# Designing a minibinder against a conjugal transfer protein

The target is the conjugal transfer protein of the Dtr system from Hyphomicrobiales.

Target sequence: MEREFQAARSAERRKDAHEKIQLGGLVAKAGLRDEDKAVLLGLLVEGFETLKISEARERYRQRGKAIFEDDRKAASASDRADGDDDRRVLDTTGW

Starting binder: SLPLVEVKSSREMLDYLAQNMSEFKDEDEAYEFLFMMLEKNGFFNEYLEEILREFDRIVDKHFN

The predicted pose of the binder on its target:
Amino acid sequence: MEREFQAARSAERRKDAHEKIQLGGLVAKAGLRDEDKAVLLGLLVEGFETLKISEARERYRQRGKAIFEDDRKAASASDRADGDDDRRVLDTTGW
Amino acid sequence: SLPLVEVKSSREMLDYLAQNMSEFKDEDEAYEFLFMMLEKNGFFNEYLEEILREFDRIVDKHFN
């Protein structure tokens, strides 16, 4: 019982760490790491309201997808100069 | 005290962290340092989930 309870707490703490890293990474990637916290919260609340519109949500999805793709293309260009693009599966989550 | 370094790949980052796990007091410190390494090296990408799963294994091997 105690081991099961502690294992569940550990799994929840790790899930929380993953979520914080993923969300914090997006904020940093958007250039907002050092933004005033009240401004950031206001931006996110306004964004939440905008996302209720399906067309806006799709536009944002495409924008974010393009950013991830540009990062991948830039990494591939560098790797192509080094000749190891396909061999970087373990290096870059090419999973 | 463990330096933040630039690496060429997420595999190299994970190897660096695995080799230096003794520098962390607990899992929380390890994940905080991982965040700093991810940011320094530009590894906040769409494959971050797999990096995190691999790091989970490294953390489990050392602390558990």

All structures and binding outcomes here are computed predictions rather than measurements.

## Around the binder's helices and loop

Weaker or stronger: the binder with Q19E?

Prediction: Neither. Position 19, in binder helix 1, makes no steady target contact as glutamine or glutamate, so the new charge has no evident partner. Binder Glu46 gains packing against target Arg72, to no clear benefit. The starting binder remains the parent sequence, the best design so far, on which each variant is built.

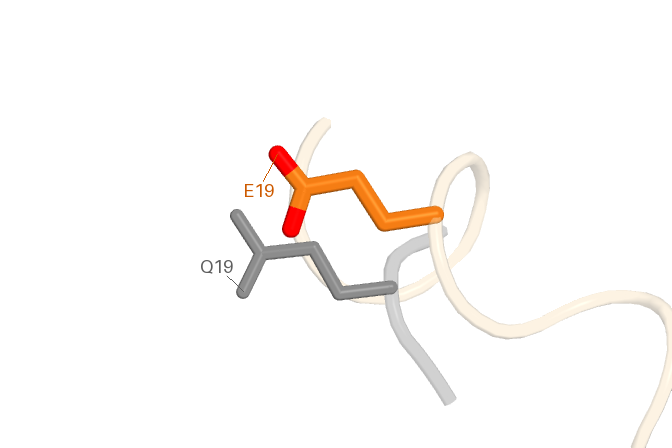
Q19E, with no target residue near enough to draw; close-ups show old side chains in gray, new ones in orange and target residues in blue. Here and below, any dashes link polar atoms that lie close in one sampled model; the description keeps to bonds found in a majority of the models.

What is the expected binding outcome of Y31S, N45Y, E49H and D60W together?

Prediction: Probably greatly diminished binding, with no reliable placement on the target. In the parent sequence, Tyr31 hydrogen-bonds to target Arg14 and rests against Arg14, Ala17 and Ile21, while binder Asp60 forms a salt bridge with the same arginine. Serine lacks the ring and tryptophan the charge. These losses may matter more than changing binder Asn45 and Glu49, which only graze the target, but no mutation is isolated.

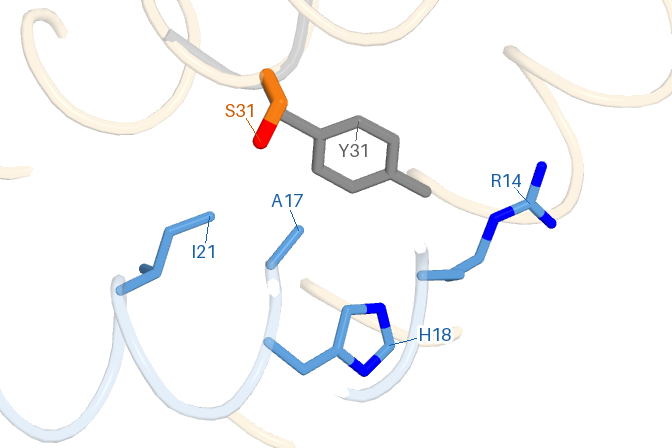
Y31S laid onto the parent pose, with target Arg14, Ala17, His18 and Ile21.

With D15E, does the binder become less sticky toward the target?

Prediction: No, about equally sticky. This helix 1 mutation lengthens an acidic side chain, and neither version holds a target contact. Binder Glu46 again gains packing with target Arg72, and the parent sequence stays.

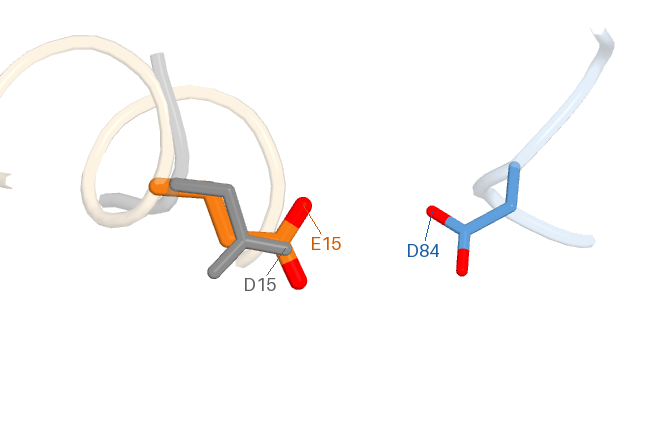
D15E, with target Asp84.

Is R11K favourable or unfavourable for binding?

Prediction: Neither; it looks neutral. Arg11 in binder helix 1 only brushes target Leu90. Lysine keeps the positive charge and has no steady contact, so little seems to be at stake. Arginine stays.

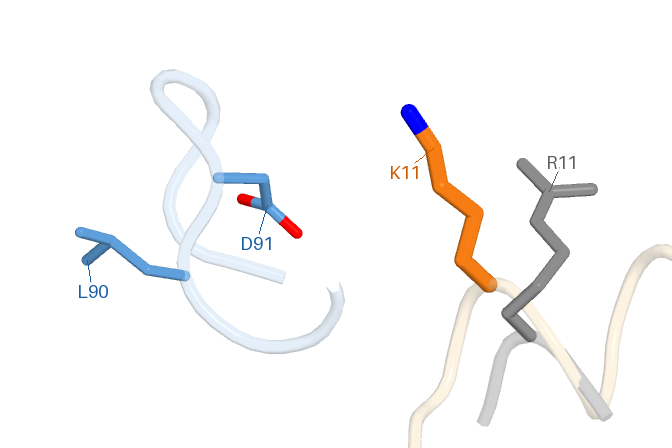
R11K, with target Leu90 and Asp91.

Is Y47L harmful or helpful?

Prediction: Neither, apparently. Tyr47 in the binder's loop makes glancing contact with target Arg72, Gly94 and Trp95, which the smaller leucine gives up. The pose shifts and binder Tyr31 loses its packing with target Ile21, at no clear cost. The mutation is not kept.

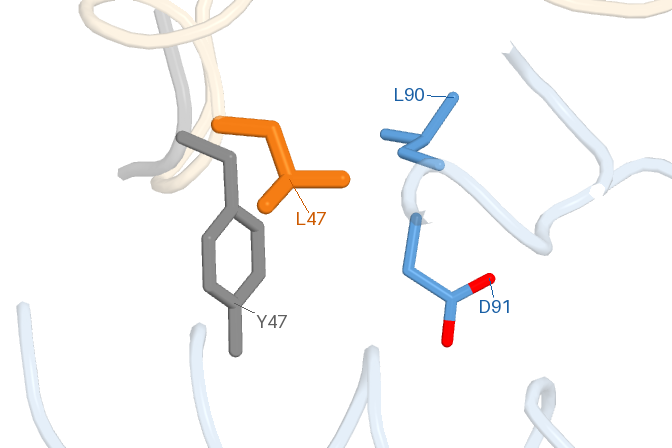
Y47L, with the old binder laid onto the new pose beside target Leu90 and Asp91.

## Facing the target's arginines and Gln22

Weaker or stronger: the binder with M36E, M37L, L48I and I51T?

Prediction: Stronger, and all four mutations enter the parent sequence. Met36 in binder helix 2 has no steady partner, whereas Glu36 forms a salt bridge with target Arg33. Binder Ile48 lies against target Gln22 as leucine does, and binder positions 37 and 51 stay out of contact.

In the shifted pose, binder Phe35 reaches target Arg33 and binder Glu39 reaches target Ala28, while binder Glu50 leaves target Trp95. The new charge pair is a plausible contributor, but its effect cannot be separated from the rest.

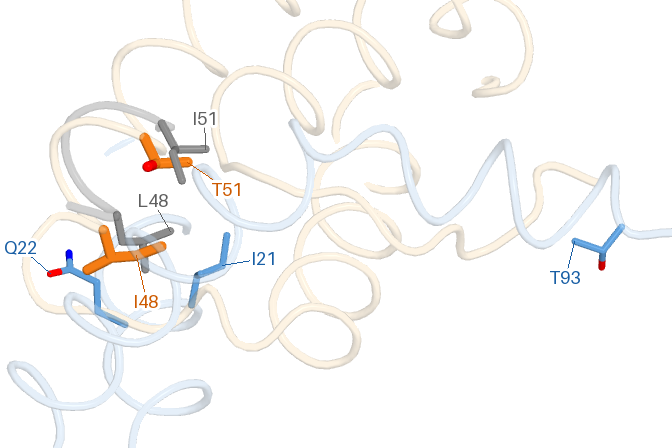
L48I and I51T, with target Ile21, Gln22 and Thr93.

What is the expected binding outcome of D56E?

Prediction: Probably sharply diminished binding. Asp56 in binder helix 3 packs and forms a salt bridge with target Arg14, and hydrogen-bonds to target His18. Glutamate keeps the charge, yet the variant has no dependable pose. One extra methylene may carry the carboxylate past the spot where it can serve both partners.

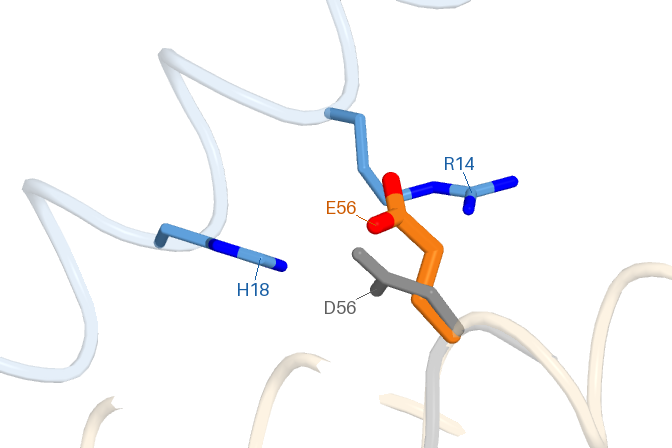
D56E laid onto the parent pose, with target Arg14 and His18.

## Along the target helix from His18 to Lys29

With F44Y, does the binder become less sticky toward the target?

Prediction: Yes, far less sticky. Phe44 in the binder's loop lies on target Gly25 and makes a backbone hydrogen bond to target Lys29. With tyrosine, no convincing complex emerges. Glycine has no side chain and lets a ring come very close to a helix, perhaps leaving no room or polar partner for an added hydroxyl.

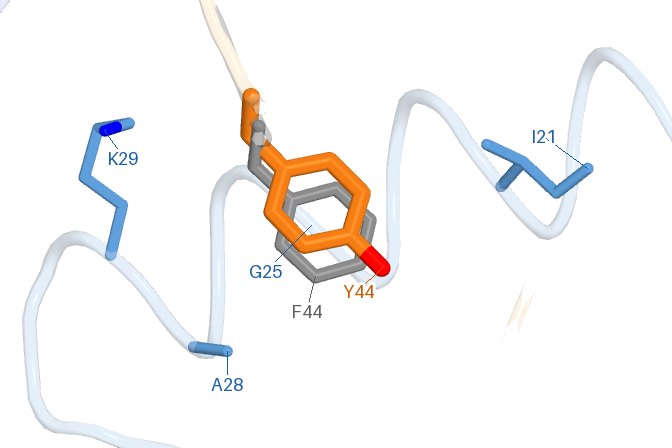
F44Y, with target Ile21, Gly25, Ala28 and Lys29.

Is L52F favourable or unfavourable for binding?

Prediction: Strongly unfavourable. Leu52 in binder helix 3 nestles among target His18, Ile21 and Gln22. Phenylalanine is also hydrophobic, but this variant cannot be placed with confidence, suggesting that the site fits a branched side chain better than a broad, rigid ring.

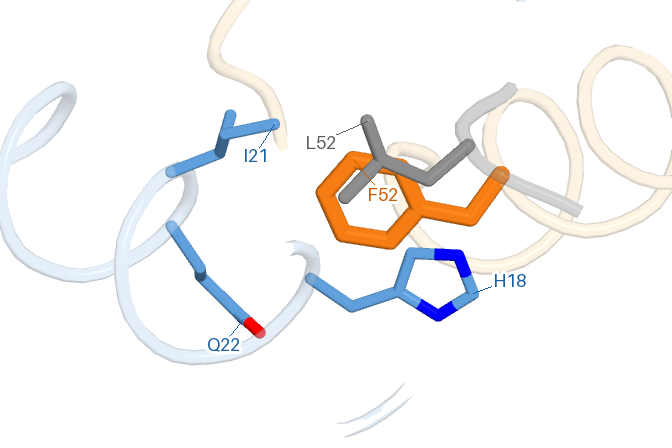
L52F, with target His18, Ile21 and Gln22.

Is the combination of F35W, E36V, E46R and L52Q harmful or helpful?

Prediction: Very harmful, apparently, leaving the pose uncertain. Tryptophan enlarges the binder ring that covers target Ile21, Gly24, Gly25 and Arg33, and valine cannot keep the salt bridge to that arginine. E46R reverses a charge paired with target Arg72, and L52Q makes a packing residue polar. Any of these could contribute.

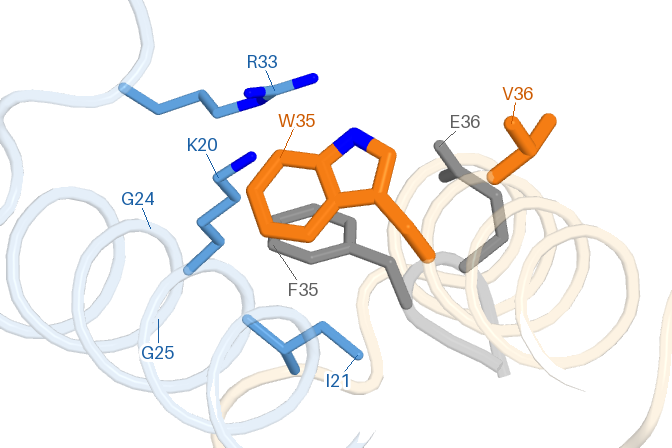
F35W and E36V, with target Lys20, Ile21, Gly24, Gly25 and Arg33.

Weaker or stronger: the binder with F43L?

Prediction: Stronger, and F43L joins the parent sequence. Neither residue at this loop position touches the target steadily, but the pose shifts. Neighbouring binder Phe44 gains packing with target Gln22 and Leu26. Meanwhile, binder Phe35 leaves target Gly25 and Arg33, and binder Glu39 leaves target Ala28. The benefit seems indirect: a smaller neighbour may let the Phe44 ring settle more fully onto the target.

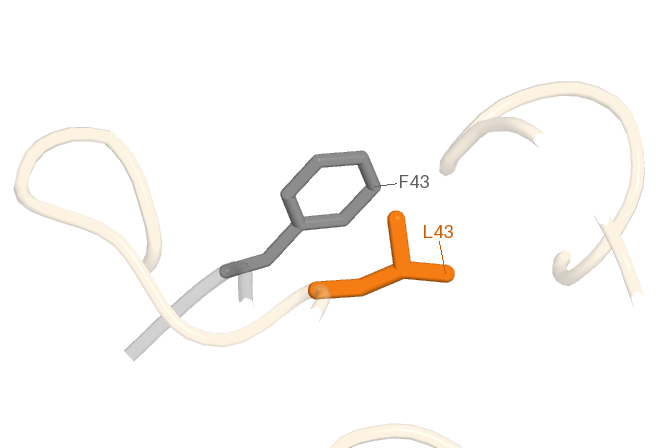
F43L, with no target residue near enough to draw.

What is the expected binding outcome of S10D, F35Y, E39R and E50K together?

Prediction: Probably much diminished binding. Binder Arg39 sets a positive charge beside target Arg33, likely turning attraction into repulsion. Binder Tyr35 keeps target Ile21 but loses Gly24, while binder positions 10 and 50 have no steady contacts before or after.

As the pose moves, target Ile21 trades binder Tyr31 for Leu34 and Phe44. Binder Glu36 loses its salt bridge, and binder Phe44 leaves target Gln22. The charge clash is a reasonable suspect, though it is not tested alone.

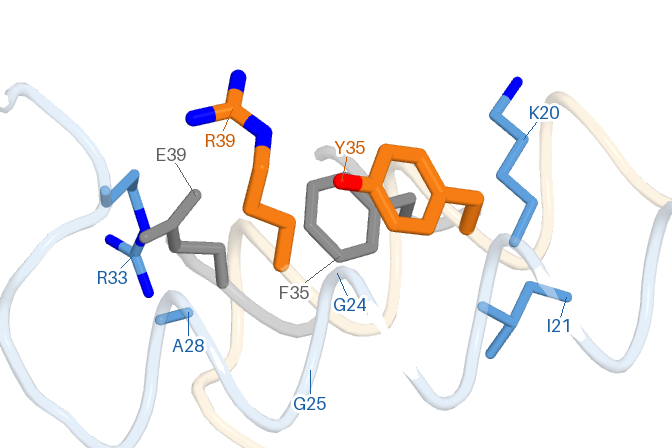
F35Y and E39R, with target Ile21, Gly24, Ala28 and Arg33 among the residues drawn.

With D28T, F35V, E50Y and L52D, does the binder become less sticky toward the target?

Prediction: Yes, far less sticky, with no trustworthy pose. D28T removes an acid paired with target Arg13, and F35V removes the ring over target Ile21 and Gly24. L52D puts a charge where leucine packs, which is probably costly, while E50Y changes a residue with no steady contact. The blame cannot be divided among them.

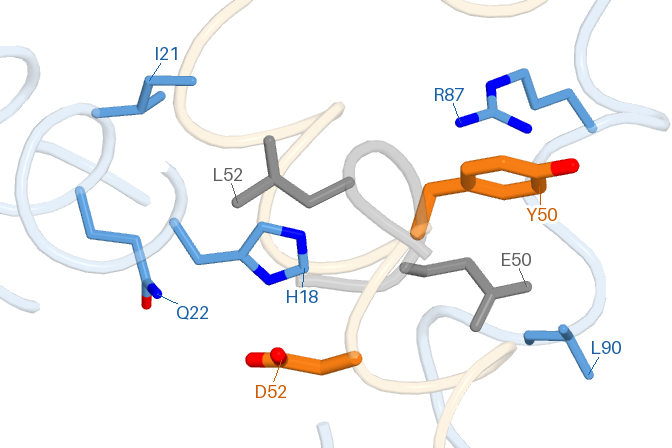
L52D and E50Y laid onto the parent pose, with target His18, Ile21, Gln22, Arg87 and Leu90.

## The binder's acidic side chains

Is D56Y favourable or unfavourable for binding?

Prediction: Strongly unfavourable. Tyrosine replaces the small acid that engages target Arg14 and His18, and the binder finds no well-defined position. Both the lost charge and the added bulk may be responsible.

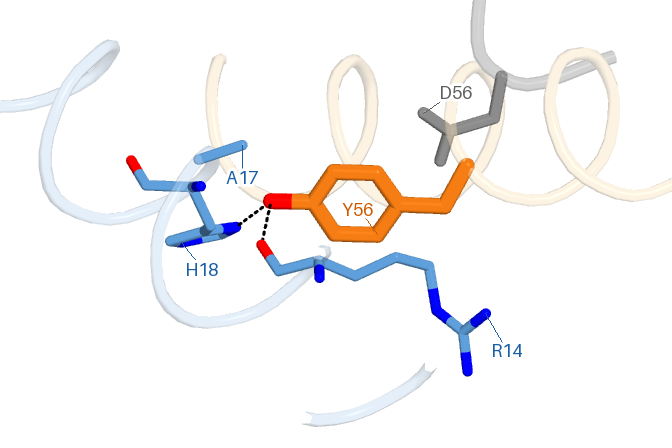
D56Y, with target Arg14, Ala17 and His18.

Is E39V harmful or helpful?

Prediction: Helpful, apparently, and it enters the parent sequence. Glu39 in binder helix 2 packs and forms a salt bridge with target Arg33, whereas valine rests on target Ala28. The pose shifts, and binder Phe44 regains its backbone hydrogen bond to target Lys29. A compact nonpolar group suits alanine's methyl, and the old salt bridge may be dispensable because binder Glu36 also pairs with that arginine.

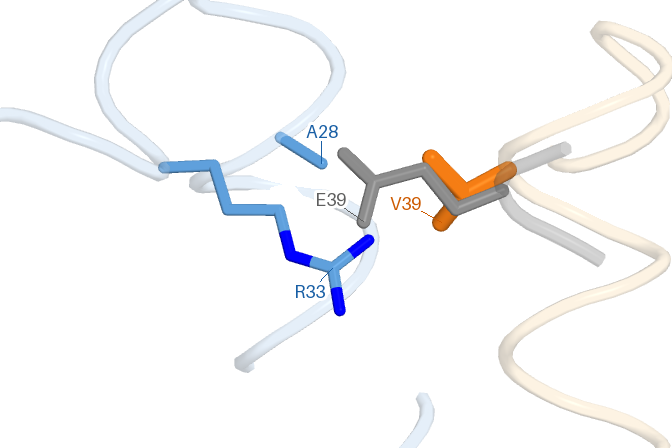
E39V, with target Ala28 and Arg33.

Weaker or stronger: the binder with E27F, F35Y, E46L and D56N?

Prediction: Much weaker, with no reliable bound arrangement. E27F and D56N each remove a negative charge paired with target Arg14. F35Y adds a hydroxyl to the ring on target Ile21 and Gly24, and E46L replaces the residue against target Phe68. Depriving the arginine of partners is a plausible cause, though the other mutations may share in it.

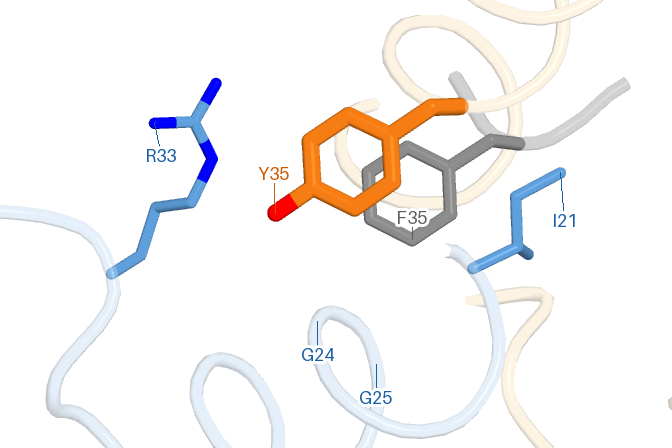
F35Y, with target Ile21, Gly24, Gly25 and Arg33.

What is the expected binding outcome of E49S?

Prediction: Probably unchanged binding, so the parent sequence stays. Glu49 in binder helix 3 only skims target Gln22, while serine hydrogen-bonds to it in a shifted pose. The new bond may do little more than replace one with water.

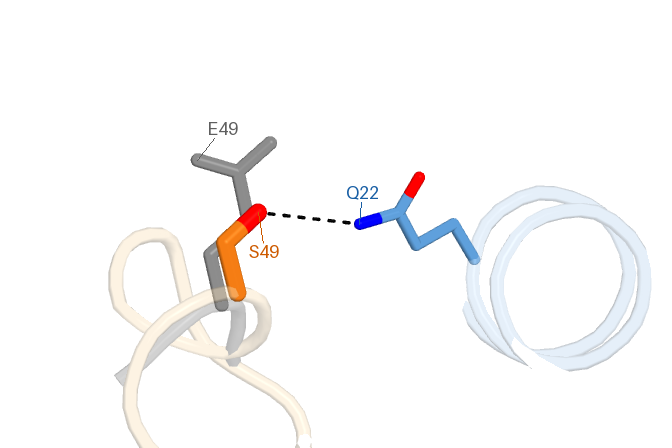
E49S, with target Gln22.

## The whole interface

The best design carries M36E, M37L, E39V, F43L, L48I and I51T. It is predicted to bind far better than the starting binder, with a confidently modelled interface.

Final binder: SLPLVEVKSSREMLDYLAQNMSEFKDEDEAYEFLFELLVKNGLFNEYIEETLREFDRIVDKHFN

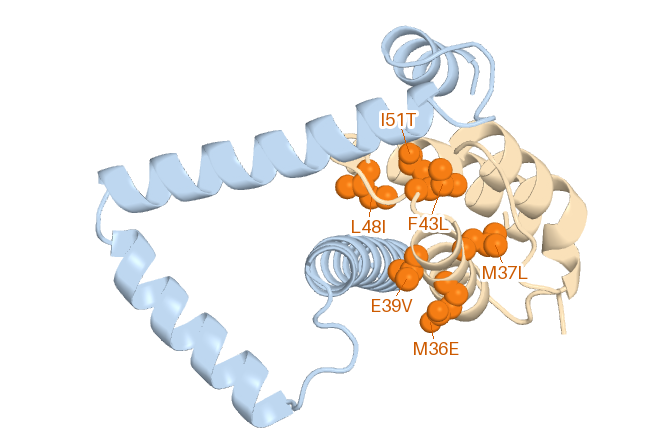
The final complex, with the target in pale blue, the binder in pale orange and side chains that differ from the start as orange spheres.

The predictions favour closely fitted hydrophobic side chains along the target helix. Binder Tyr31, Phe35 and Leu52 surround target Ile21, binder Ile48 meets target Gln22, and binder Phe44 covers target Gln22, Gly25 and Leu26. Two choices help as single mutations: binder Val39, against target Ala28, and binder Leu43, which seems to act through its neighbour.

They also favour acids facing the target's arginines. Binder Glu27, Asp56 and Asp60 gather around target Arg14, binder Asp28 pairs with target Arg13, and binder Glu36 with target Arg33. Of these acids, only Asp56 is tested alone, and its short reach appears to matter.

Single mutations at binder positions 11, 15, 19, 47 and 49 make little predicted difference. What the predictions advise against is enlarging binder Phe44, Leu52 or Asp56, even conservatively. With less certainty, since the evidence comes from combined mutations, they also discourage replacing binder Tyr31 or Phe35, making binder position 52 polar, stripping acids from around target Arg14, or placing positive charges opposite target Arg33 and Arg72.